A glutamate on a strand of the target, a RelE family toxin of a type II toxin-antitoxin system from Peptostreptococcaceae, hydrogen bonds to the backbone of a nanobody's CDR2 loop. Beside it lie helices that mix acidic and hydrophobic side chains. All structures and outcomes here come from a structure prediction model, and real binding may differ.

Target sequence: MTERPGEKTSTKCEVELTKYAIEDLENLPDEILDEVETYLDKLEDNMYLGLPLYNRKDYKLKGCRKIYIGDRTYRIVYQVIQEKVYVTEIGEVQEEVANIARVVSIGLRENKIAYKNAHERIAASKVDEADNKDE

Starting nanobody: EVQLVESGGGTVQPGGSLRLSCEVSGTISRYYITGWDRQAPGKQRELVATIGSGGSTDYADSVKGRFAISRDKDKNTVYLEMNNLKPEDTAVYYCDVRHLNVENRKVEHSWGQGTQVTVSS

Folding the sequences together gives this model.
Amino acid sequence: MTERPGEKTSTKCEVELTKYAIEDLENLPDEILDEVETYLDKLEDNMYLGLPLYNRKDYKLKGCRKIYIGDRTYRIVYQVIQEKVYVTEIGEVQEEVANIARVVSIGLRENKIAYKNAHERIAASKVDEADNKDE
Amino acid sequence: EVQLVESGGGTVQPGGSLRLSCEVSGTISRYYITGWDRQAPGKQRELVATIGSGGSTDYADSVKGRFAISRDKDKNTVYLEMNNLKPEDTAVYYCDVRHLNVENRKVEHSWGQGTQVTVSS
């Protein structure tokens, strides 16, 4: 068993989904959705479970990772985030640093669909663009 | 099945503060995102802030540094602390949740009825 230097620190994390990734769940076959749930549980124990992604000509995904599911027909694409989070204790807002795996896309491997979706969603993550609601 | 109850709206002077609360009840899967939108008269609804189930936050540029979203997982409650309020913050504020409904495996997007925030000189 070989550990990378970063894997000796805490690898536990909170898993969350973007609004886009939540919508992706609806489009999955039931057996794929069950597998997603299994892999998100594993991801909570090891935020580096997926393989790293990189910037390419048609998508910029450095800092993201991928997990193959569905006999490698689907991918989960997620960001590793180690940033402040806001927690309310005793009725007051508190800042804490937490490990977060933020799933941005779950989709078909075919034609790099999951990667292209992740790229577009990360690029469009400015909140001042309304919730993907168009006029 | 999912219900959202907002509170904390009101009228304040410019520079004032308010804290909005949203209690979320009903069956929600662990795969959710919550947040606040707002709609001023004659304007389109705009996203104000979101908080993911893992705690990551995003804000509209117009409220960064003034508003803080937070969550109490034990109470299923989402808060929006609003500081240094300006007249342009006047709007109806809606709490929302987007999640996978575990009973039918369909994504649901739910909003509360909204709470009025008025900033007037």

Numbering runs sequentially along each chain, without an antibody scheme. Initially, binder Tyr31 rests against target Leu17, Leu25, Glu37 and Leu40, while binder Arg30, Arg98 and Arg105 form salt bridges. Each step makes substitutions in the best binder so far, called the parent.

## Step 1

What follows from asparagine in place of Gly54, alanine in place of Thr57 and asparagine in place of Asp58?

The variant is far inferior by the score. In the parent, the Gly54 backbone hydrogen bonds to target Glu16, and the other two positions make no steady contact. The variant cannot be placed reliably, so its contacts offer no explanation.

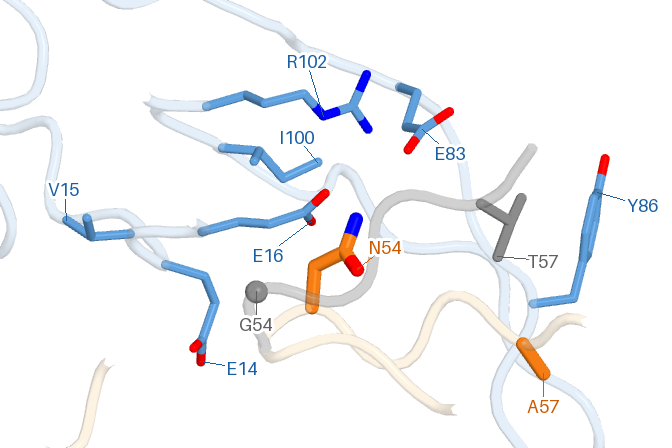
Asparagine in place of Gly54 and alanine in place of Thr57 near target Glu14, Glu16 and Ile100, with old side chains gray, new ones orange and target residues blue. In every panel, a dashed line is a polar contact in that particular model; a bond that most other predictions lack is treated as absent in the text.

## Step 2

How does the binder fare with leucine in place of Tyr31, tryptophan in place of Asp58 and arginine in place of Tyr59?

This set is computed to be unfavorable, and no dependable pose emerges. Only Tyr31 had steady target contacts, so losing its ring is a plausible cause, though not an isolated one.

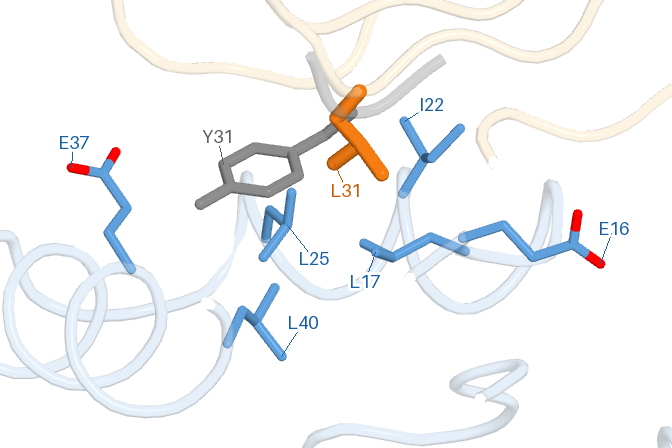
Leucine in place of Tyr31, laid onto the parent's pose beside target Leu17, Leu25, Glu37 and Leu40.

## Step 3

What about threonine in place of Gly54, serine in place of Asp58 and lysine in place of Arg98?

The result is inferior by the score, and the starting design remains the parent. Thr54 gains packing against target Glu14, Glu16 and Ile100, Lys98 keeps the salt bridge to target Glu23, and Ser58 has no steady partner. However, the pose shifts and salt bridges to target Glu14 and Asp30 disappear, which may outweigh the gain.

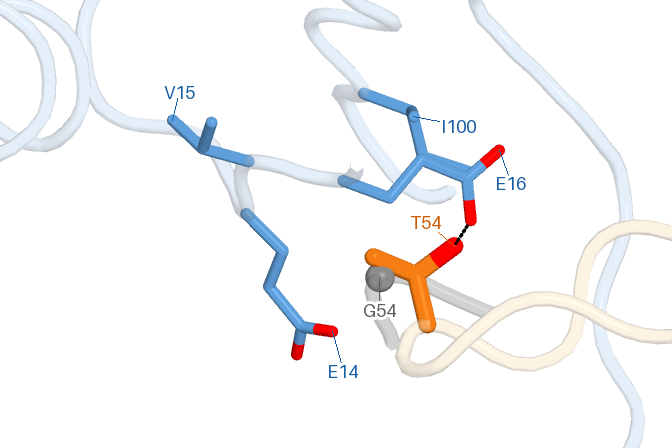
Threonine in place of Gly54 beside target Glu14, Glu16 and Ile100.

## Step 4

What happens with phenylalanine in place of Asp58 and threonine in place of Val102?

The pair is computed to be favorable and is carried forward. Neither old residue touched the target steadily. In a shifted pose, Phe58 in CDR2 lies against target Lys19, and Thr102 in CDR3 meets target Glu37. An aromatic ring can cover a lysine's hydrocarbon stem and threonine suits a polar neighbor, so either could contribute.

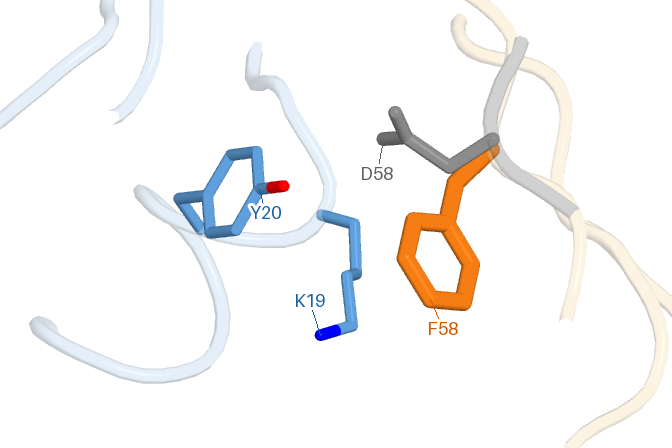
Phenylalanine in place of Asp58 near target Lys19 and Tyr20, with the old binder laid onto the new pose.

## Step 5

How do valine in place of Ile33 and arginine in place of Lys106 compare with the parent?

Superior by the score, this variant becomes the parent. Ile33 in CDR1 touched target Thr18, Lys19 and Ile22, whereas Val33 touches only Lys19, and Arg106 has no steady contact. The binder shifts, losing a salt bridge to target Glu14 but bringing its Thr50 onto target Lys19 and its Phe58 onto target Tyr20. The smaller valine may permit this reseating.

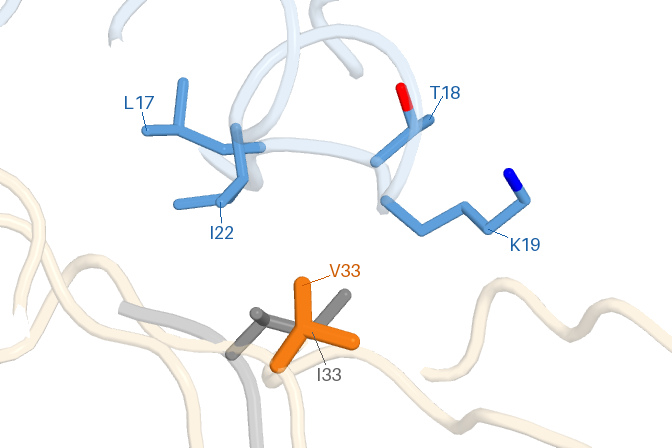
Valine in place of Ile33 beside target Thr18, Lys19 and Ile22.

## Step 6

What comes of aspartate in place of Ser56, isoleucine in place of Phe58 and glycine in place of Arg105?

Together they are computed to be strongly unfavorable. The binder adopts a different pose, with Ile58 away from target Lys19 and Tyr20, and the Gly105 backbone bonded to target Leu17. Target Asp34 loses its salt bridge with Arg105 and faces binder Asp56 instead. Making the binder more negative probably suits this acidic surface poorly.

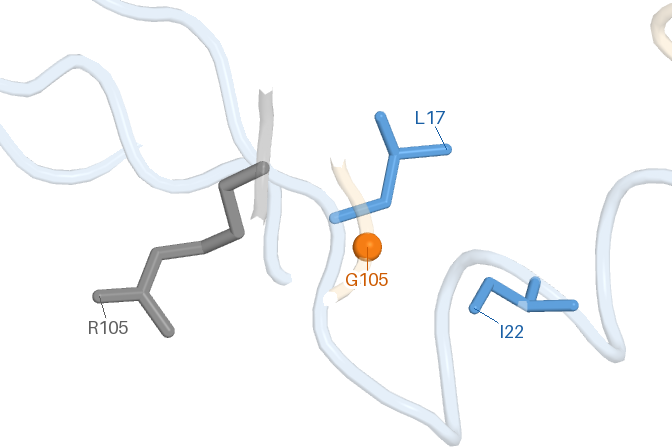
Glycine in place of Arg105 near target Leu17 and Ile22, with the old binder laid onto the new pose.

## Step 7

What is the effect of leucine in place of Gly54, asparagine in place of Ser56 and glutamate in place of His99?

The variant is superior by the score, and all three substitutions enter the parent. Leu54 keeps a backbone hydrogen bond to target Glu16 while adding packing against target Glu14, Glu16 and Ile100. Asn56 also keeps its backbone bond, and Glu99 only grazes target Ile22. Elsewhere, binder Tyr31 gains contact with target Glu37 and a hydrogen bond to the backbone of target Asp41. Leucine covering the strand surface is a reasonable explanation, but the credit cannot be separated.

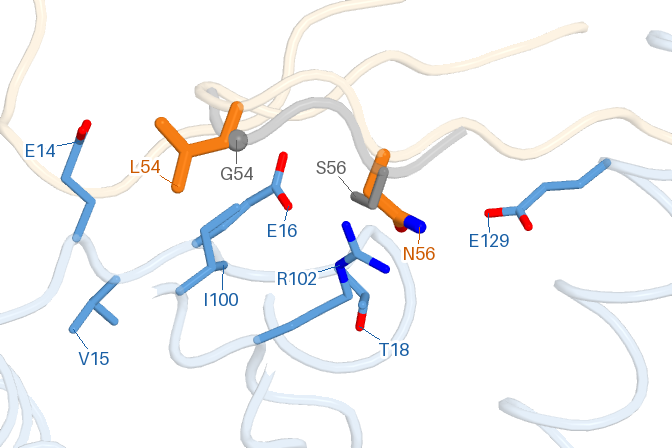
Leucine in place of Gly54 and asparagine in place of Ser56 near target Glu14, Glu16, Ile100 and Arg102.

## Step 8

Where do leucine in place of Tyr31, proline in place of Leu54 and isoleucine in place of Val107 lead?

They give a design far inferior by the score, with no trustworthy pose. Leucine cannot reproduce the tyrosine hydroxyl's hydrogen bonding near target Asp41 and Glu44, and proline may distort the backbone facing target Glu16. Whether Ile107 fits valine's place on target Ile22, Leu25 and Glu26 is unknown.

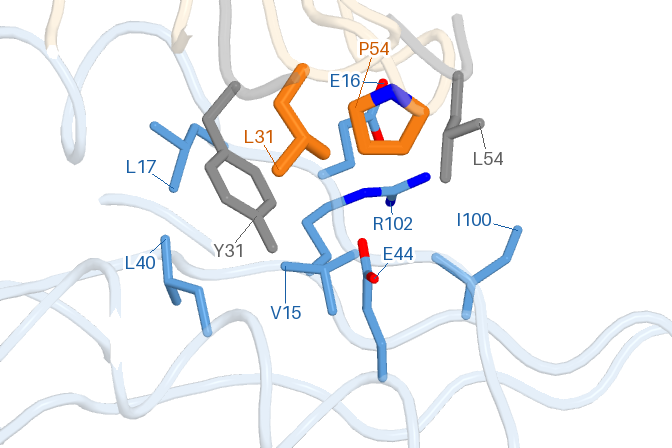
Leucine in place of Tyr31 and proline in place of Leu54, laid onto the parent's pose near target Glu16, Leu17, Leu40 and Ile100.

## Step 9

What if the binder has lysine in place of Tyr31, glutamine in place of Leu54 and lysine in place of Tyr59?

This is computed to be highly unfavorable. The pose shifts: Lys31 merely brushes target Glu26 and Glu37, Gln54 leaves the strand for target Asp30, and Lys59 loses contact with target Asn132. Positive charge apparently cannot replace the lost packing, even on an acidic target.

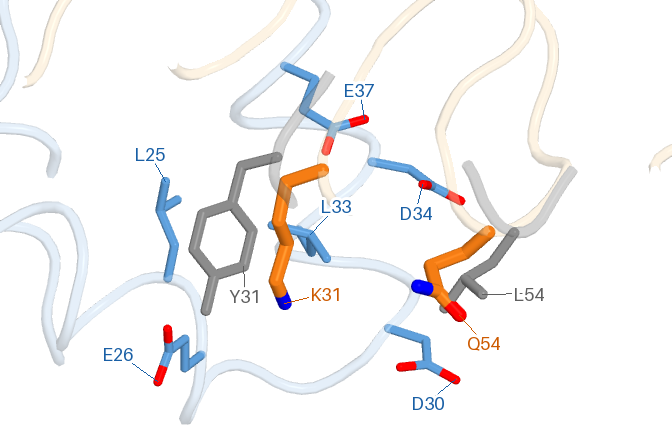
Lysine in place of Tyr31 and glutamine in place of Leu54 near target Glu26, Asp30 and Glu37, with the old binder laid onto the new pose.

## Step 10

How do asparagine in place of Arg30, isoleucine in place of Leu54 and methionine in place of Arg105 perform?

By the score, the variant is inferior. Ile54 retains leucine's contacts, but removing the arginines costs salt bridges to target Asp34, Asp41 and Glu44, and binder Tyr31 loses its bonds to target Asp41. Met105 settles against target Leu33, Val36 and Glu37, seemingly without compensating.

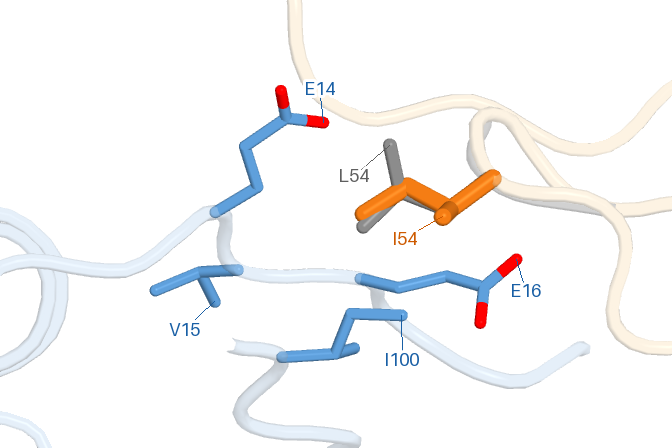
Isoleucine in place of Leu54 beside target Glu14, Glu16 and Ile100.

## Step 11

What results from alanine in place of Gly55, tyrosine in place of Phe58 and leucine in place of Glu99?

The combination is far inferior by the score. Ala55 loses glycine's backbone bond to target Glu16, Tyr58 keeps target Lys19 but loses Tyr20, and Leu99 has no steady partner. Binder Tyr31 and Leu100 also lose contacts, suggesting that the disturbance spreads across the interface.

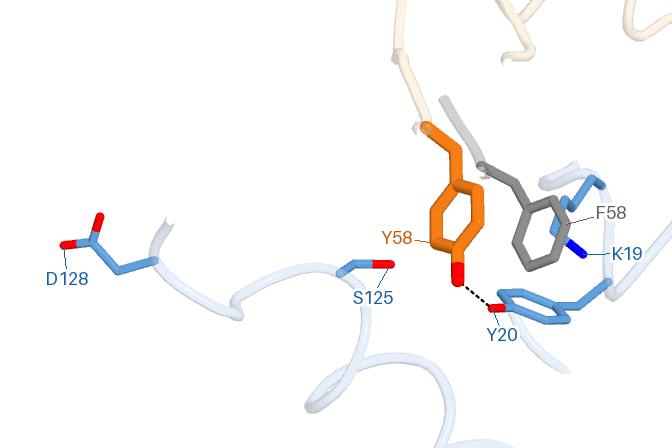
Tyrosine in place of Phe58 near target Lys19, Tyr20 and Asp128.

## Step 12

How does the parent respond to alanine in place of Gly52, isoleucine in place of Phe58 and glycine in place of Arg105?

The change is computed to be unfavorable. Ala52 makes fuller contact with target Glu16, and Ile58 still reaches target Lys19 and Tyr20. The likelier costs are the missing salt bridge from position 105 to target Asp34 and binder Tyr31's lost contacts with target Glu37 and Asp41.

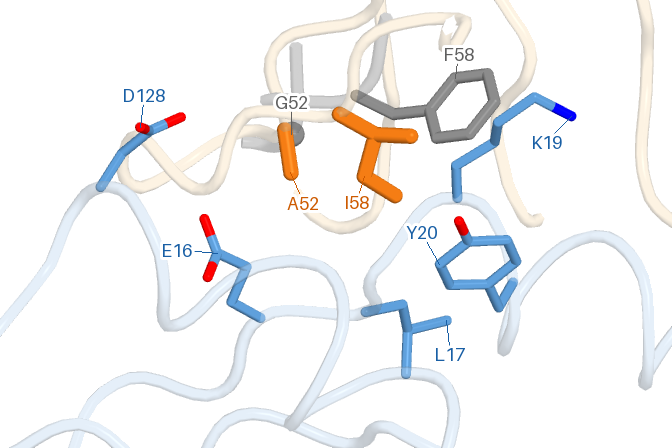
Isoleucine in place of Phe58 and alanine in place of Gly52 near target Glu16, Lys19 and Tyr20.

## Step 13

What happens on returning to glycine in place of Leu54 and aspartate in place of Phe58?

The reversion is computed to be very unfavorable. Gly54 keeps the backbone bond to target Glu16 but gives up leucine's packing. Asp58 forms a salt bridge with target Lys19 and a hydrogen bond with target Tyr20, yet sits near the like charge of target Asp128. These polar gains seem a poor exchange for hydrophobic coverage.

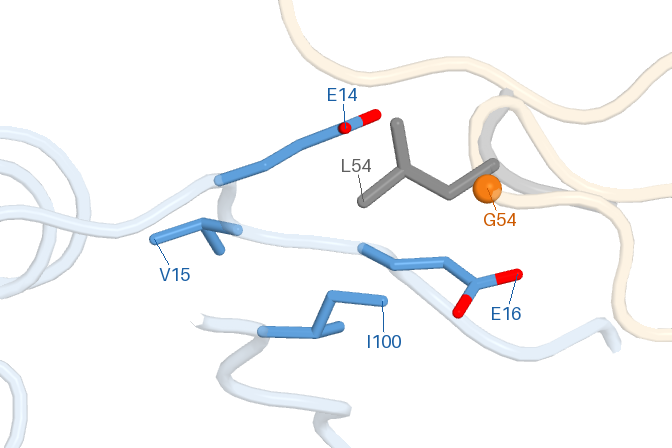
Glycine in place of Leu54 beside target Glu14, Glu16 and Ile100.

## Step 14

What do tyrosine in place of Thr102 and tyrosine in place of Arg106 do?

They leave the design far inferior by the score. Tyr102 still touches target Glu37, but bonds through its backbone instead of its side chain. Tyr106, like the arginine, only skims target Leu33. Binder Tyr31 loses contact with target Glu37, perhaps because the bulkier CDR3 sits differently on the helix.

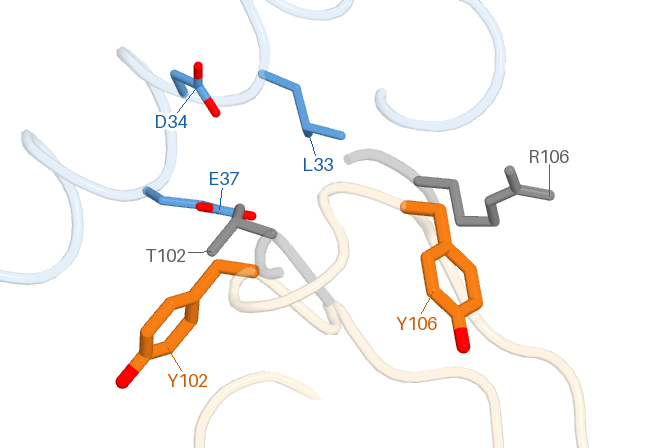
Tyrosines in place of Thr102 and Arg106 near target Leu33, Asp34 and Glu37.

## Step 15

How does a variant with leucine in place of Arg30 and leucine in place of Gly55 compare?

It is inferior by the score. Leu55 preserves the backbone bond to target Glu16, but Leu30 cannot replace the salt bridges to target Asp41 and Glu44, and binder Thr102 loses its hydrogen bond to target Glu37. As in step 10, lost charge pairing is a likely contributor.

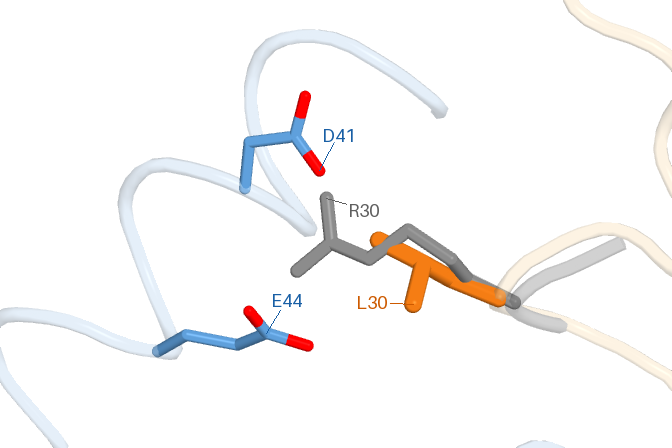
Leucine in place of Arg30 near target Asp41 and Glu44.

## Step 16

What follows from isoleucine in place of Val33, aspartate in place of Phe58 and leucine in place of Thr102?

The set is computed to be strongly unfavorable. Ile33 keeps valine's partners, Asp58 pairs with target Lys19 but leaves Tyr20, and Leu102 touches target Glu37 without a hydrogen bond. Binder Leu54 and Gly55 also lose their backbone bonds to target Glu16, which suggests a loosened CDR2.

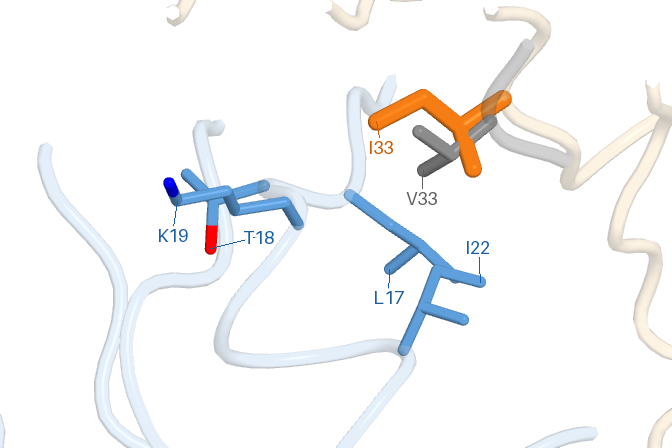
Isoleucine in place of Val33 beside target Lys19 and Ile22.

## The design and its target

The best design is the one from step 7, far superior to the start by the score and with a confidently predicted interface. It carries Val33, Leu54, Asn56, Phe58, Glu99, Thr102 and Arg106 from steps 4, 5 and 7.

Final nanobody: EVQLVESGGGTVQPGGSLRLSCEVSGTISRYYVTGWDRQAPGKQRELVATIGSLGNTFYADSVKGRFAISRDKDKNTVYLEMNNLKPEDTAVYYCDVRELNTENRRVEHSWGQGTQVTVSS

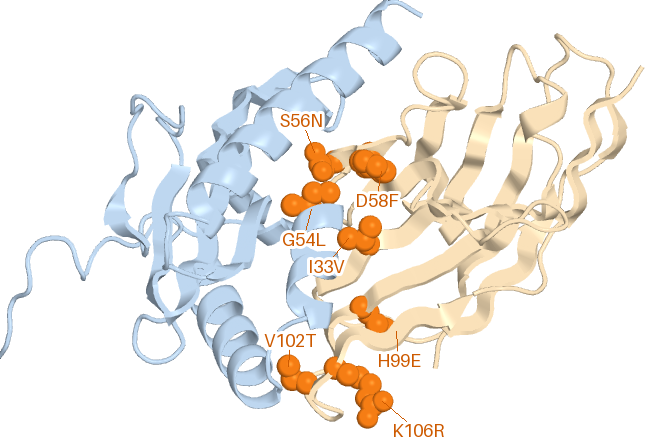
The final complex, with the target pale blue, the binder pale orange and side chains that differ from the start as orange spheres.

Because substitutions always come in groups, individual preferences remain inferences. The predictions favor tyrosine at binder position 31, with its ring against target Leu17 and Leu40 and hydrogen bonds to target Asp41 and Glu44. In CDR2, they favor a backbone at 54 to 56 that bonds to target Glu16, leucine at 54 reaching target Ile100, and phenylalanine at 58 covering target Lys19 and Tyr20, with a compact valine nearby at CDR1 position 33.

Along the helices, the favored binder has arginines at 30, 98 and 105 facing target carboxylates, a small hydrogen-bonding residue at 102, and hydrophobic side chains at 100 and 107 around target Leu25. The predictions argue against replacing binder Tyr31, removing the charge at 30 or 105, putting aspartate at 56 or 58, or enlarging position 102. They also disfavor gaining a local contact at the expense of those made by the other loops.